# Designing a minibinder against an Actinomycetes Rieske domain-containing protein

Target, a Rieske domain-containing protein from Actinomycetes: MTVLDTVPVEGSADIAGPGWTAVCRLIDLAPERGAAALLDGTQVALVRLLDDRVLAVQQHDPFCDAHVLSRGIVGSRLVDGSDVPTIASPMYKQVFDLVTGRCLDRAGKDPVPGLDPDLRTWPVRVVDGTVLVGTDLLGTGGAP

Starting minibinder: MKKKEKIFDYDLEEAIKNDIPFQYFINGKYVARFENKKFYIRDLKTGKEEEVSREDFIEKVEQQ

Backbone model:
């Protein structure tokens, strides 16, 4: 019998703490599929992997200037001998590293002028089945 | 000028047109879900889900 009682059990309000937002339960996310979240006016794509890690990248696709990335195809790619989880844009098939946000494959296109080909990422924690997104970056240094 | 990201853009319109399901988690409070040509809002606190009109769905999603 495997006992997994080392993870503290906290209510969602109790575990959200300063700088973290409780977004959903892990069971609300379909494995290997993206879902979109709106966090204080910012759109974030959440991806639950088969091993139950949850990763967060910007929803905005800089190659088509649209908020589409959560509908992308989740996969993996070997990078320097390691499998990294990826998402491919549903529009023009750019492939992004879900951990770092780096664009791994531009699919022969440049981003919209003035936009970064790499994606913003947010820290994510899963605590007692609750998905928390680190939102300090959402509330700091906003546009004028 | 403060620019808000538009949520209902080309991609969501295409998903609706092609009956492609999607969902949005809104501020940890609601889930806006589209499936089988219908629009739903679920309150995450109560778990209650309600079918809504397209117009009410858009309004809920575009609010923060």
């Amino acid at each position: 019998m495997t006992v997994l009682d080392t993870v503290p059990v906290e209510g969602s309000a109790d575990i959200a703490g300063p700088g973290w937002t409780a977004v959903c339960r892990l069971i609300d996310l379909a494995p290997e599929r993206g879902a979109a979240a709106l966090l204080d006016g910012t759109q974030v794509a959440l991806v639950r992997l088969l091993d139950d890690r949850v990763l967060a990248v910007q929803q905005h696709d800089p190659f088509c200037d649209a908020h589409v990335l959560s509908r992308g195809i989740v996969g993996s790619r070997l990078v320097d001998g390691s499998d990294v989880p990826t998402i491919a844009s549903p529009m023009y098939k750019q492939v992004f590293d879900l951990v770092t946000g780096r664009c791994l494959d531009r699919a022969g296109k440049d981003p919209v002028p003035g936009l970064d080909p790499d994606l913003r990422t947010w820290p994510v924690r899963v605590v007692d089945g609750t998905v928390l997104v680190g939102t300090d970056l959402l509330g700091t240094g906003g546009a004028p | 000028m403060k620019k808000k990201e538009k949520i209902f853009d080309y991609d969501l319109e295409e998903a609706i047109k092609n009956d492609i399901p999607f969902q949005y988690f809104i501020n940890g409070k609601y889930v806006a879900r589209f499936e089988n040509k219908k629009f739903y809002i679920r309150d995450l606190k109560t778990g209650k889900e309600e079918e809504v009109s397209r117009e009410d769905f858009i309004e809920k999603v575009e609010q923060q």

All structures and binding outcomes here come from computer modelling, and none has been measured.

## Mutant 1: Ile20 to Val

Binder Ile20, a loop residue that only grazes target Arg71, is shortened to Val. Predicted binding is about the same, and the starting design remains the current lead. The mutant's placement on the target is uncertain, but so marginal a contact probably has little to lose from one methyl group.

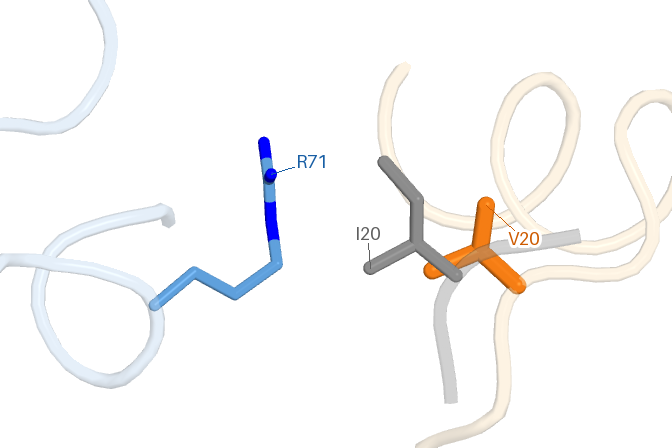
Ile20 to Val near target Arg71, with the old side chain gray, the new one orange and target residues blue. Only one of the repeated predictions is pictured each time, with dashes for its possible hydrogen bonds; the text counts only contacts that most of the models share.

## Mutant 2: Tyr24 to Gln

Tyr24, in the binder's first strand, rests against target Ala36 and Gln43 and hydrogen bonds to Gln43 and Gln59. With Gln in its place, the modelled interaction gets weaker, and the change is dropped. No reliable bound structure emerges. Gln can still form hydrogen bonds, so the loss of the aromatic ring is the likelier cost.

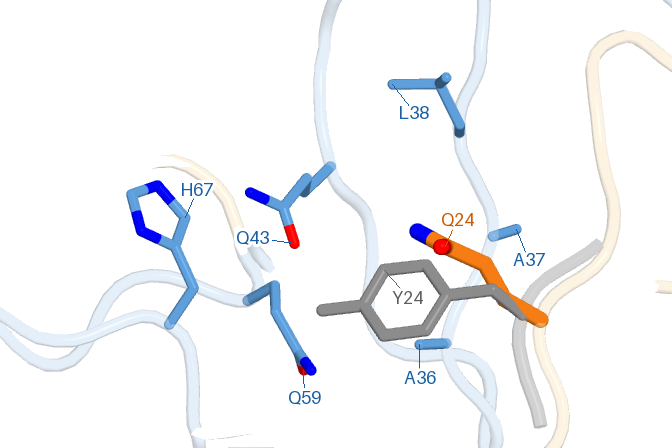
Tyr24 to Gln, with target Ala36, Leu38, Gln43 and Gln59.

## Mutant 3: Asp11 to Glu

In the binder's first helix, Asp11 contacts target Val68 and Arg71 and forms a salt bridge with the arginine. Changing it to Glu makes no real difference to predicted binding, so the lead stands. The new contacts are uncertain, though keeping the negative charge may preserve the attraction to Arg71.

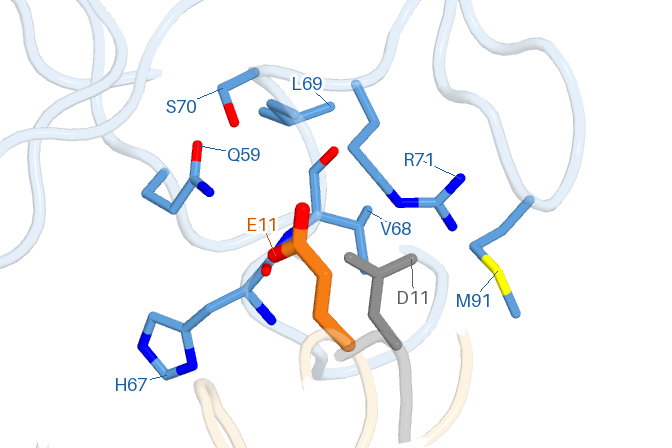
Asp11 to Glu, laid onto the earlier design's pose, near target Val68 and Arg71.

## Mutant 4: Tyr24 to Phe

This change removes the hydroxyl from binder Tyr24, which lies against target Ala36 and Gln43 and hydrogen bonds to Gln43 and Gln59. Predicted binding is much stronger, and the mutant becomes the current lead.

Phe24 keeps the Ala36 contact and gives up the polar ones. Binder Gln23 also loses its hydrogen bonds to target Asp28 and Ala36, and binder Phe25 leaves target Val23, so the contacts alone do not account for the gain. Together with Gln24, the result suggests that this site prefers a nonpolar ring, perhaps because a partly buried hydroxyl costs more in lost hydration than its bonds repay.

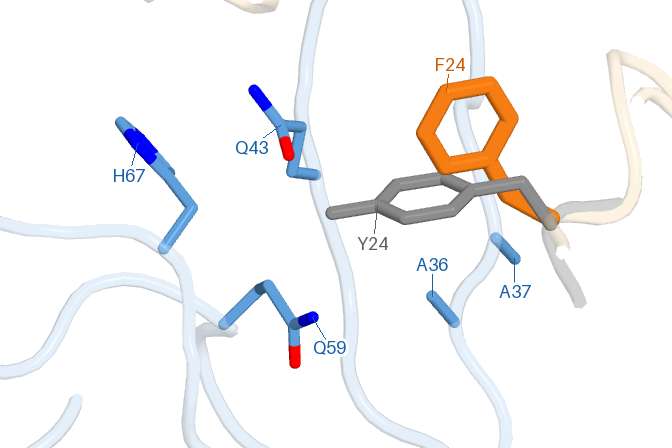
Tyr24 to Phe, with target Ala36, Gln43 and Gln59.

## Mutant 5: Lys6 to Ser

Binder Lys6, a loop residue that hydrogen bonds through its backbone to target Gln43 and His67, becomes Ser. The calculation strongly disfavors the change, and it is discarded. The model cannot place this mutant with confidence. Ser has the same backbone groups, so the known contacts leave the loss unexplained.

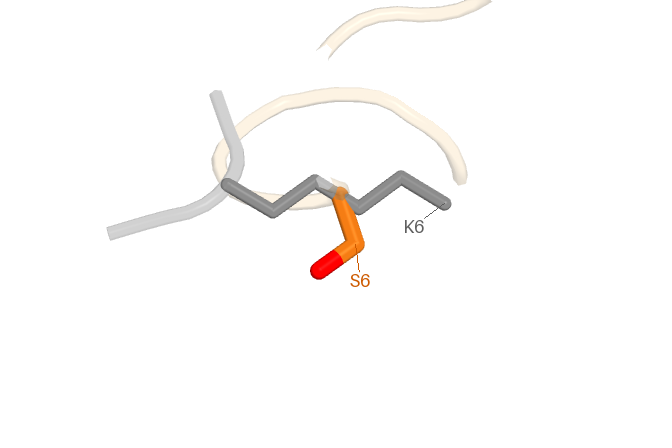
Lys6 to Ser, with no target residue close enough to be drawn.

## Mutant 6: Val61 to Asp

Val61, in the binder's second helix, lightly brushes target Leu38. Asp here is predicted to impair binding severely, and Val stays. With no dependable structure, the cause is a guess: a charge may sit poorly beside the leucine, or Asp may destabilize the helix.

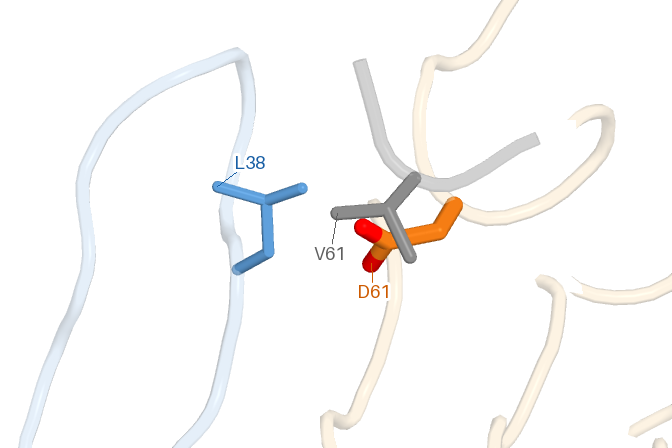
Val61 to Asp beside target Leu38.

## Mutant 7: Glu5 to Gln

The binder's loop residue Glu5 hydrogen bonds to the backbone of target Gln43, and both touches and hydrogen bonds to His67. On changing it to Gln, the modelled interaction gets much weaker, so the lead is unchanged. The binding geometry is unresolved. Since Gln has nearly the same shape, the charged carboxylate, a stronger hydrogen bond acceptor, is probably what matters.

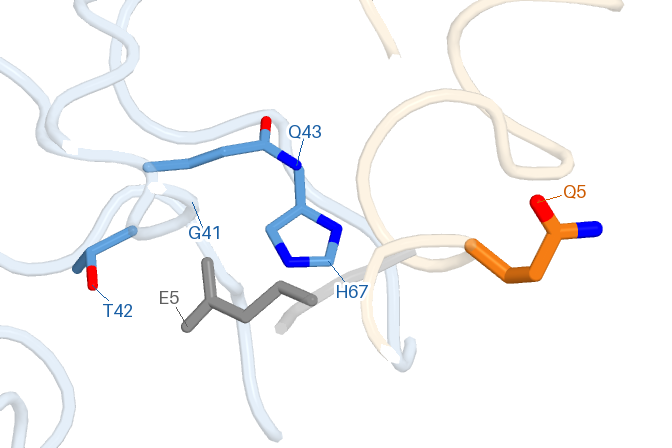
Glu5 to Gln, laid onto the earlier design's pose, near target Gln43 and His67.

## Mutant 8: Lys6 to Arg

Arg keeps the positive charge of binder Lys6, whose backbone bonds to target Gln43 and His67. Predicted binding is far weaker, and the change is set aside. No trustworthy complex results. Charge alone seems insufficient, and the side chain may instead influence how the loop presents its backbone.

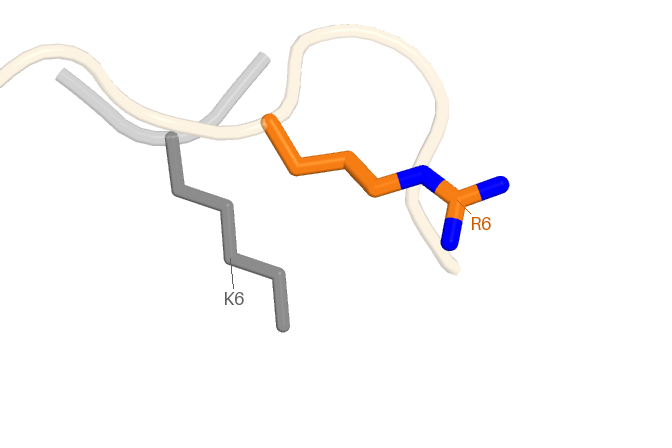
Lys6 to Arg, with no target residue within drawing range.

## Mutant 9: Glu5 to Leu

Nonpolar Leu replaces binder Glu5, which bonds to the target's Gln43 backbone and to His67. This is predicted to impair binding greatly, and the lead keeps Glu. The model finds no convincing arrangement. Leu could in principle lean on the histidine ring, but its side chain cannot accept hydrogen bonds.

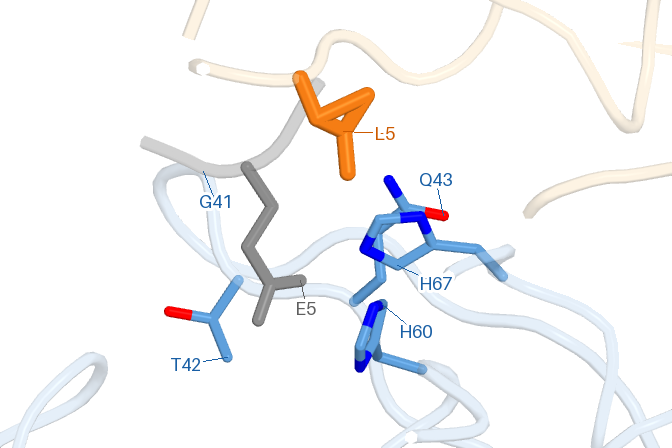
Glu5 to Leu, laid onto the earlier design's pose, with target Gln43, His60 and His67.

## Mutant 10: Glu5 to Ala

Changing binder Glu5 to Ala trims away the side chain that reaches target Gln43 and His67. The mutant is heavily disfavored by the calculation and goes no further. Its position is uncertain, but the result suggests that Gln and Leu suffer from lacking the carboxylate more than from crowding.

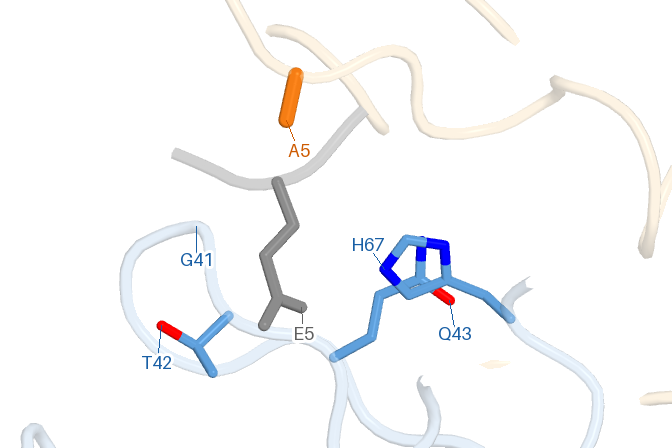
Glu5 to Ala, with target Gly41, Thr42, Gln43 and His67.

## Mutant 11: Glu5 to Thr

Thr offers a short polar side chain in place of binder Glu5 and its bonds to target Gln43 and His67. Predicted binding is much weaker, so the lead is retained. The complex is poorly defined, and a neutral hydroxyl presumably has neither the reach nor the charge required.

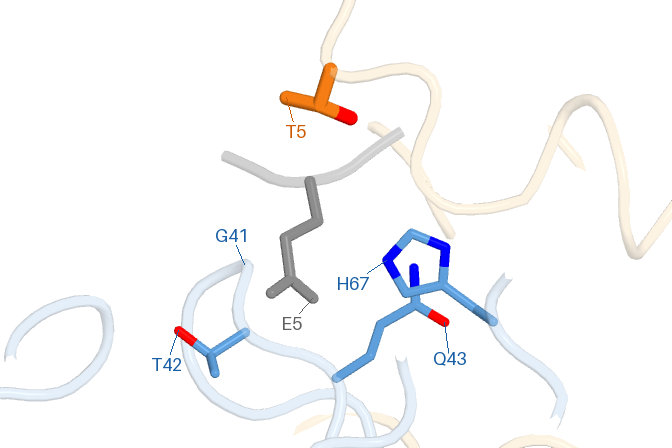
Glu5 to Thr, laid onto the earlier design's pose, near target Gln43 and His67.

## Mutant 12: Lys3 to Arg

Lys3, in the binder's N-terminal loop, has no persistent contact with the target and is changed to Arg. The modelled interaction gets stronger, and this mutant, carrying Arg3 and Phe24, takes over as the current lead. Arg3 makes no lasting contact either, so the interface offers no direct explanation.

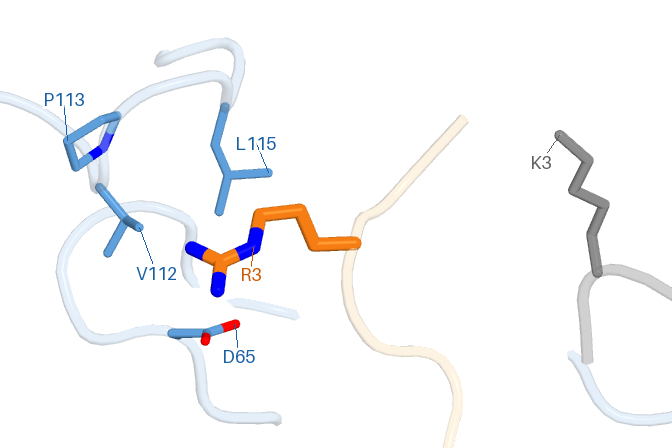
Lys3 to Arg, with the old binder laid onto the new pose, and target Asp65, Val112, Pro113 and Leu115.

## Mutant 13: Tyr10 to Glu

Tyr10, in the binder's first helix, hydrogen bonds to the backbone of target Cys64 and lies against Ala66. Glu at this position is strongly disfavored by the calculation and is not kept. The model settles on no clear placement. Glu likely fails to replace either the ring's packing or the hydroxyl's bond, and it may be repelled by target Asp65.

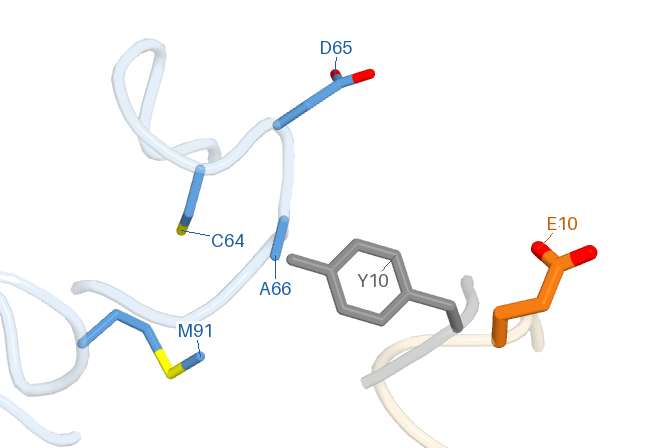
Tyr10 to Glu, with target Cys64, Asp65, Ala66 and Met91.

## Mutant 14: Ile26 to Val

Ile26, in the binder's first strand, makes only glancing contact with target Leu38. Changing it to Val is predicted to improve binding, and Val26 joins Arg3 and Phe24 in the current lead.

Val26 nestles against Leu38. The binder's terminal Gln64 now also contacts Leu38 and hydrogen bonds to the backbone of target Gly41. The smaller side chain, still β-branched and suited to a strand, may let the surfaces close more snugly.

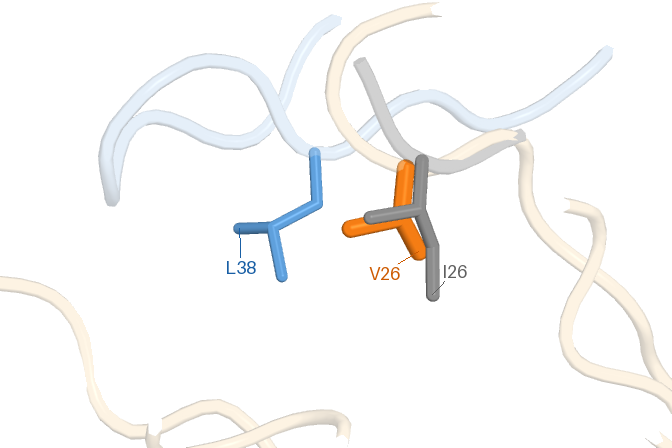
Ile26 to Val beside target Leu38.

## Mutant 15: Gly28 to Leu

Binder Gly28 sits in a loop that just skims target Ala22 and Val23. With Leu there, predicted binding is far weaker, and Gly is retained. The bound structure is uncertain. There may be no room for a side chain, or the turn may need backbone angles that glycine adopts most easily.

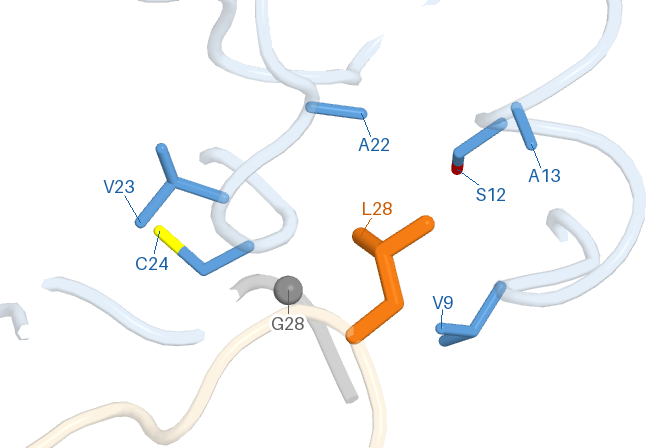
Gly28 to Leu near target Ala22, Val23 and Cys24.

## Mutant 16: Glu5 to Met

In the current lead, binder Glu5 bonds to the target's Gln43 backbone and rests on His67. It is changed to the long, flexible Met. The modelled interaction gets much weaker, and the mutant is dropped.

Met5 touches target Gly41 instead. Binder Phe25 gains target Leu29, but binder Asp9 loses target Ala66, and binder Phe24 and Val26 both lose target Leu38. The carboxylate therefore appears to help position the wider interface.

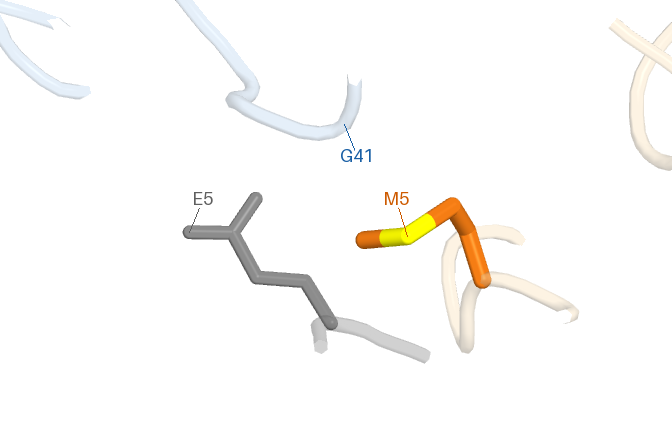
Glu5 to Met, with the old binder laid onto the new pose, beside target Gly41.

## Mutant 17: Tyr10 to Trp

Trp puts a larger ring in place of binder Tyr10, which bonds to the target's Cys64 backbone and contacts Ala66. The change is predicted to impair binding sharply, so Tyr stays.

Trp10 bonds to the backbone of target Asp65 and contacts Ala66 and Met91. Elsewhere, binder Phe24 loses target Leu38, and binder Gln64 loses its bond to target Gly41. The bulkier ring may shift the binder, trading distant contacts for local ones.

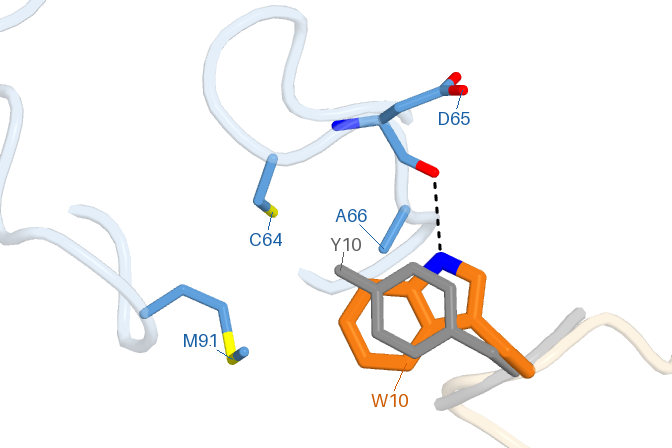
Tyr10 to Trp, with target Cys64, Asp65, Ala66 and Met91.

## Mutant 18: Lys6 to Thr

Binder Lys6, whose backbone bonds to target Gln43 in the current lead, becomes β-branched Thr. The calculation disfavors this by a wide margin, and the lead holds. No reliable geometry is available. As with Ser and Arg, an effect on the loop's shape is plausible, but the contacts do not reveal the cause.

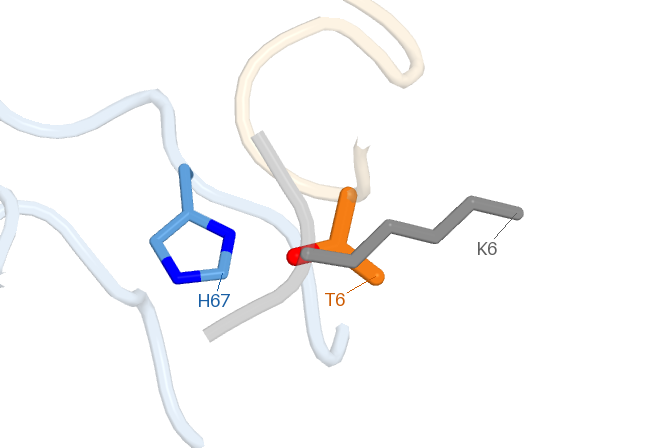
Lys6 to Thr near target His67.

## Mutant 19: Asp11 to Gln

Neutral Gln replaces binder Asp11, which touches target Val68 and forms a salt bridge with Arg71. Predicted binding is weaker, and the change is not carried forward.

Gln11 contacts target Ala66, Val68 and Met91, but the salt bridge is gone. Binder Phe25 gains target Leu29, while binder Val26 loses target Leu38. Because the similarly sized Glu was tolerated in the starting design, the missing charge is the probable cause.

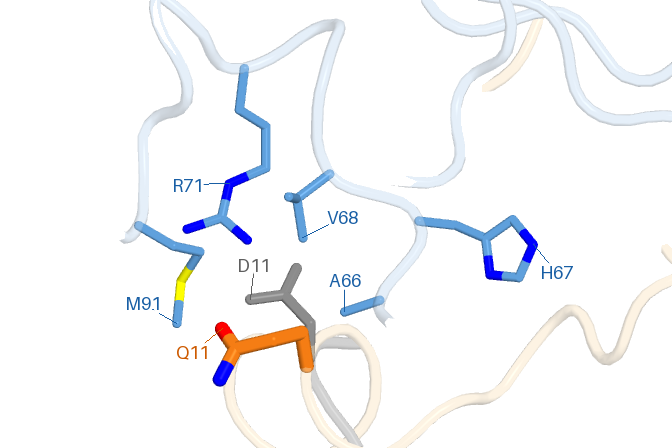
Asp11 to Gln, with target Ala66, Val68, Arg71 and Met91.

## The final design

The best design is mutant 14, which combines Lys3 to Arg, Tyr24 to Phe and Ile26 to Val. Its interface is modelled with confidence, and its predicted binding is much stronger than that of the starting design.

Final sequence: MKRKEKIFDYDLEEAIKNDIPFQFFVNGKYVARFENKKFYIRDLKTGKEEEVSREDFIEKVEQQ

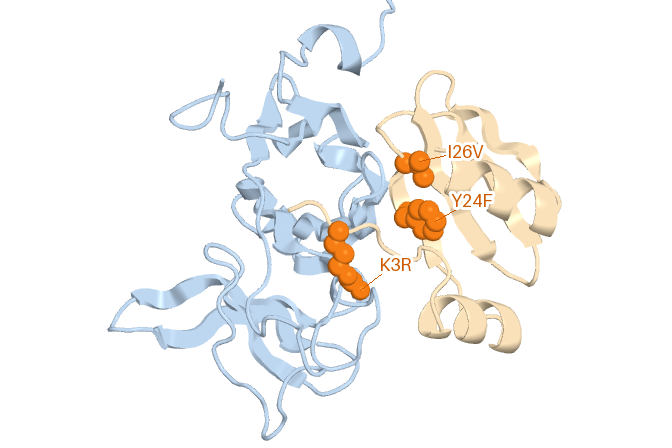
The whole final complex, with the target pale blue, the binder pale orange and side chains that differ from the start as orange spheres.

## What this target wants from a binder

The predictions favor a binder strand that pairs with the target's strand, through backbone hydrogen bonds from binder Phe25 to target Ala36 and Leu38, and from binder Asn27 to target Leu38. Nonpolar side chains suit this patch: Phe at binder position 24 is preferred to Tyr or Gln, and Val at 26 to Ile. Binder Ile7 and Gln64 also gather around target Leu38, and Phe25 covers target Cys24, Asp28 and Ala37, though these positions are not varied here.

Beside that patch, the calculation favors specific polar groups. Binder position 5 wants Glu, facing the target's Gln43 backbone and His67, and every neutral replacement tried fares far worse. Position 10 wants Tyr to reach the target's Cys64 backbone, and position 11 an acidic residue opposite target Arg71. Lys is preferred at 6 and Arg at 3, for reasons the contacts leave open.

The predictions argue against neutralizing binder Glu5 or Asp11, replacing Lys6, putting Glu or Trp at 10, adding bulk at Gly28 or placing an acid at Val61. Extra local contacts are no guarantee of stronger predicted binding, since the mutants at 10 and 11 that gain them also lose contacts around target Leu38.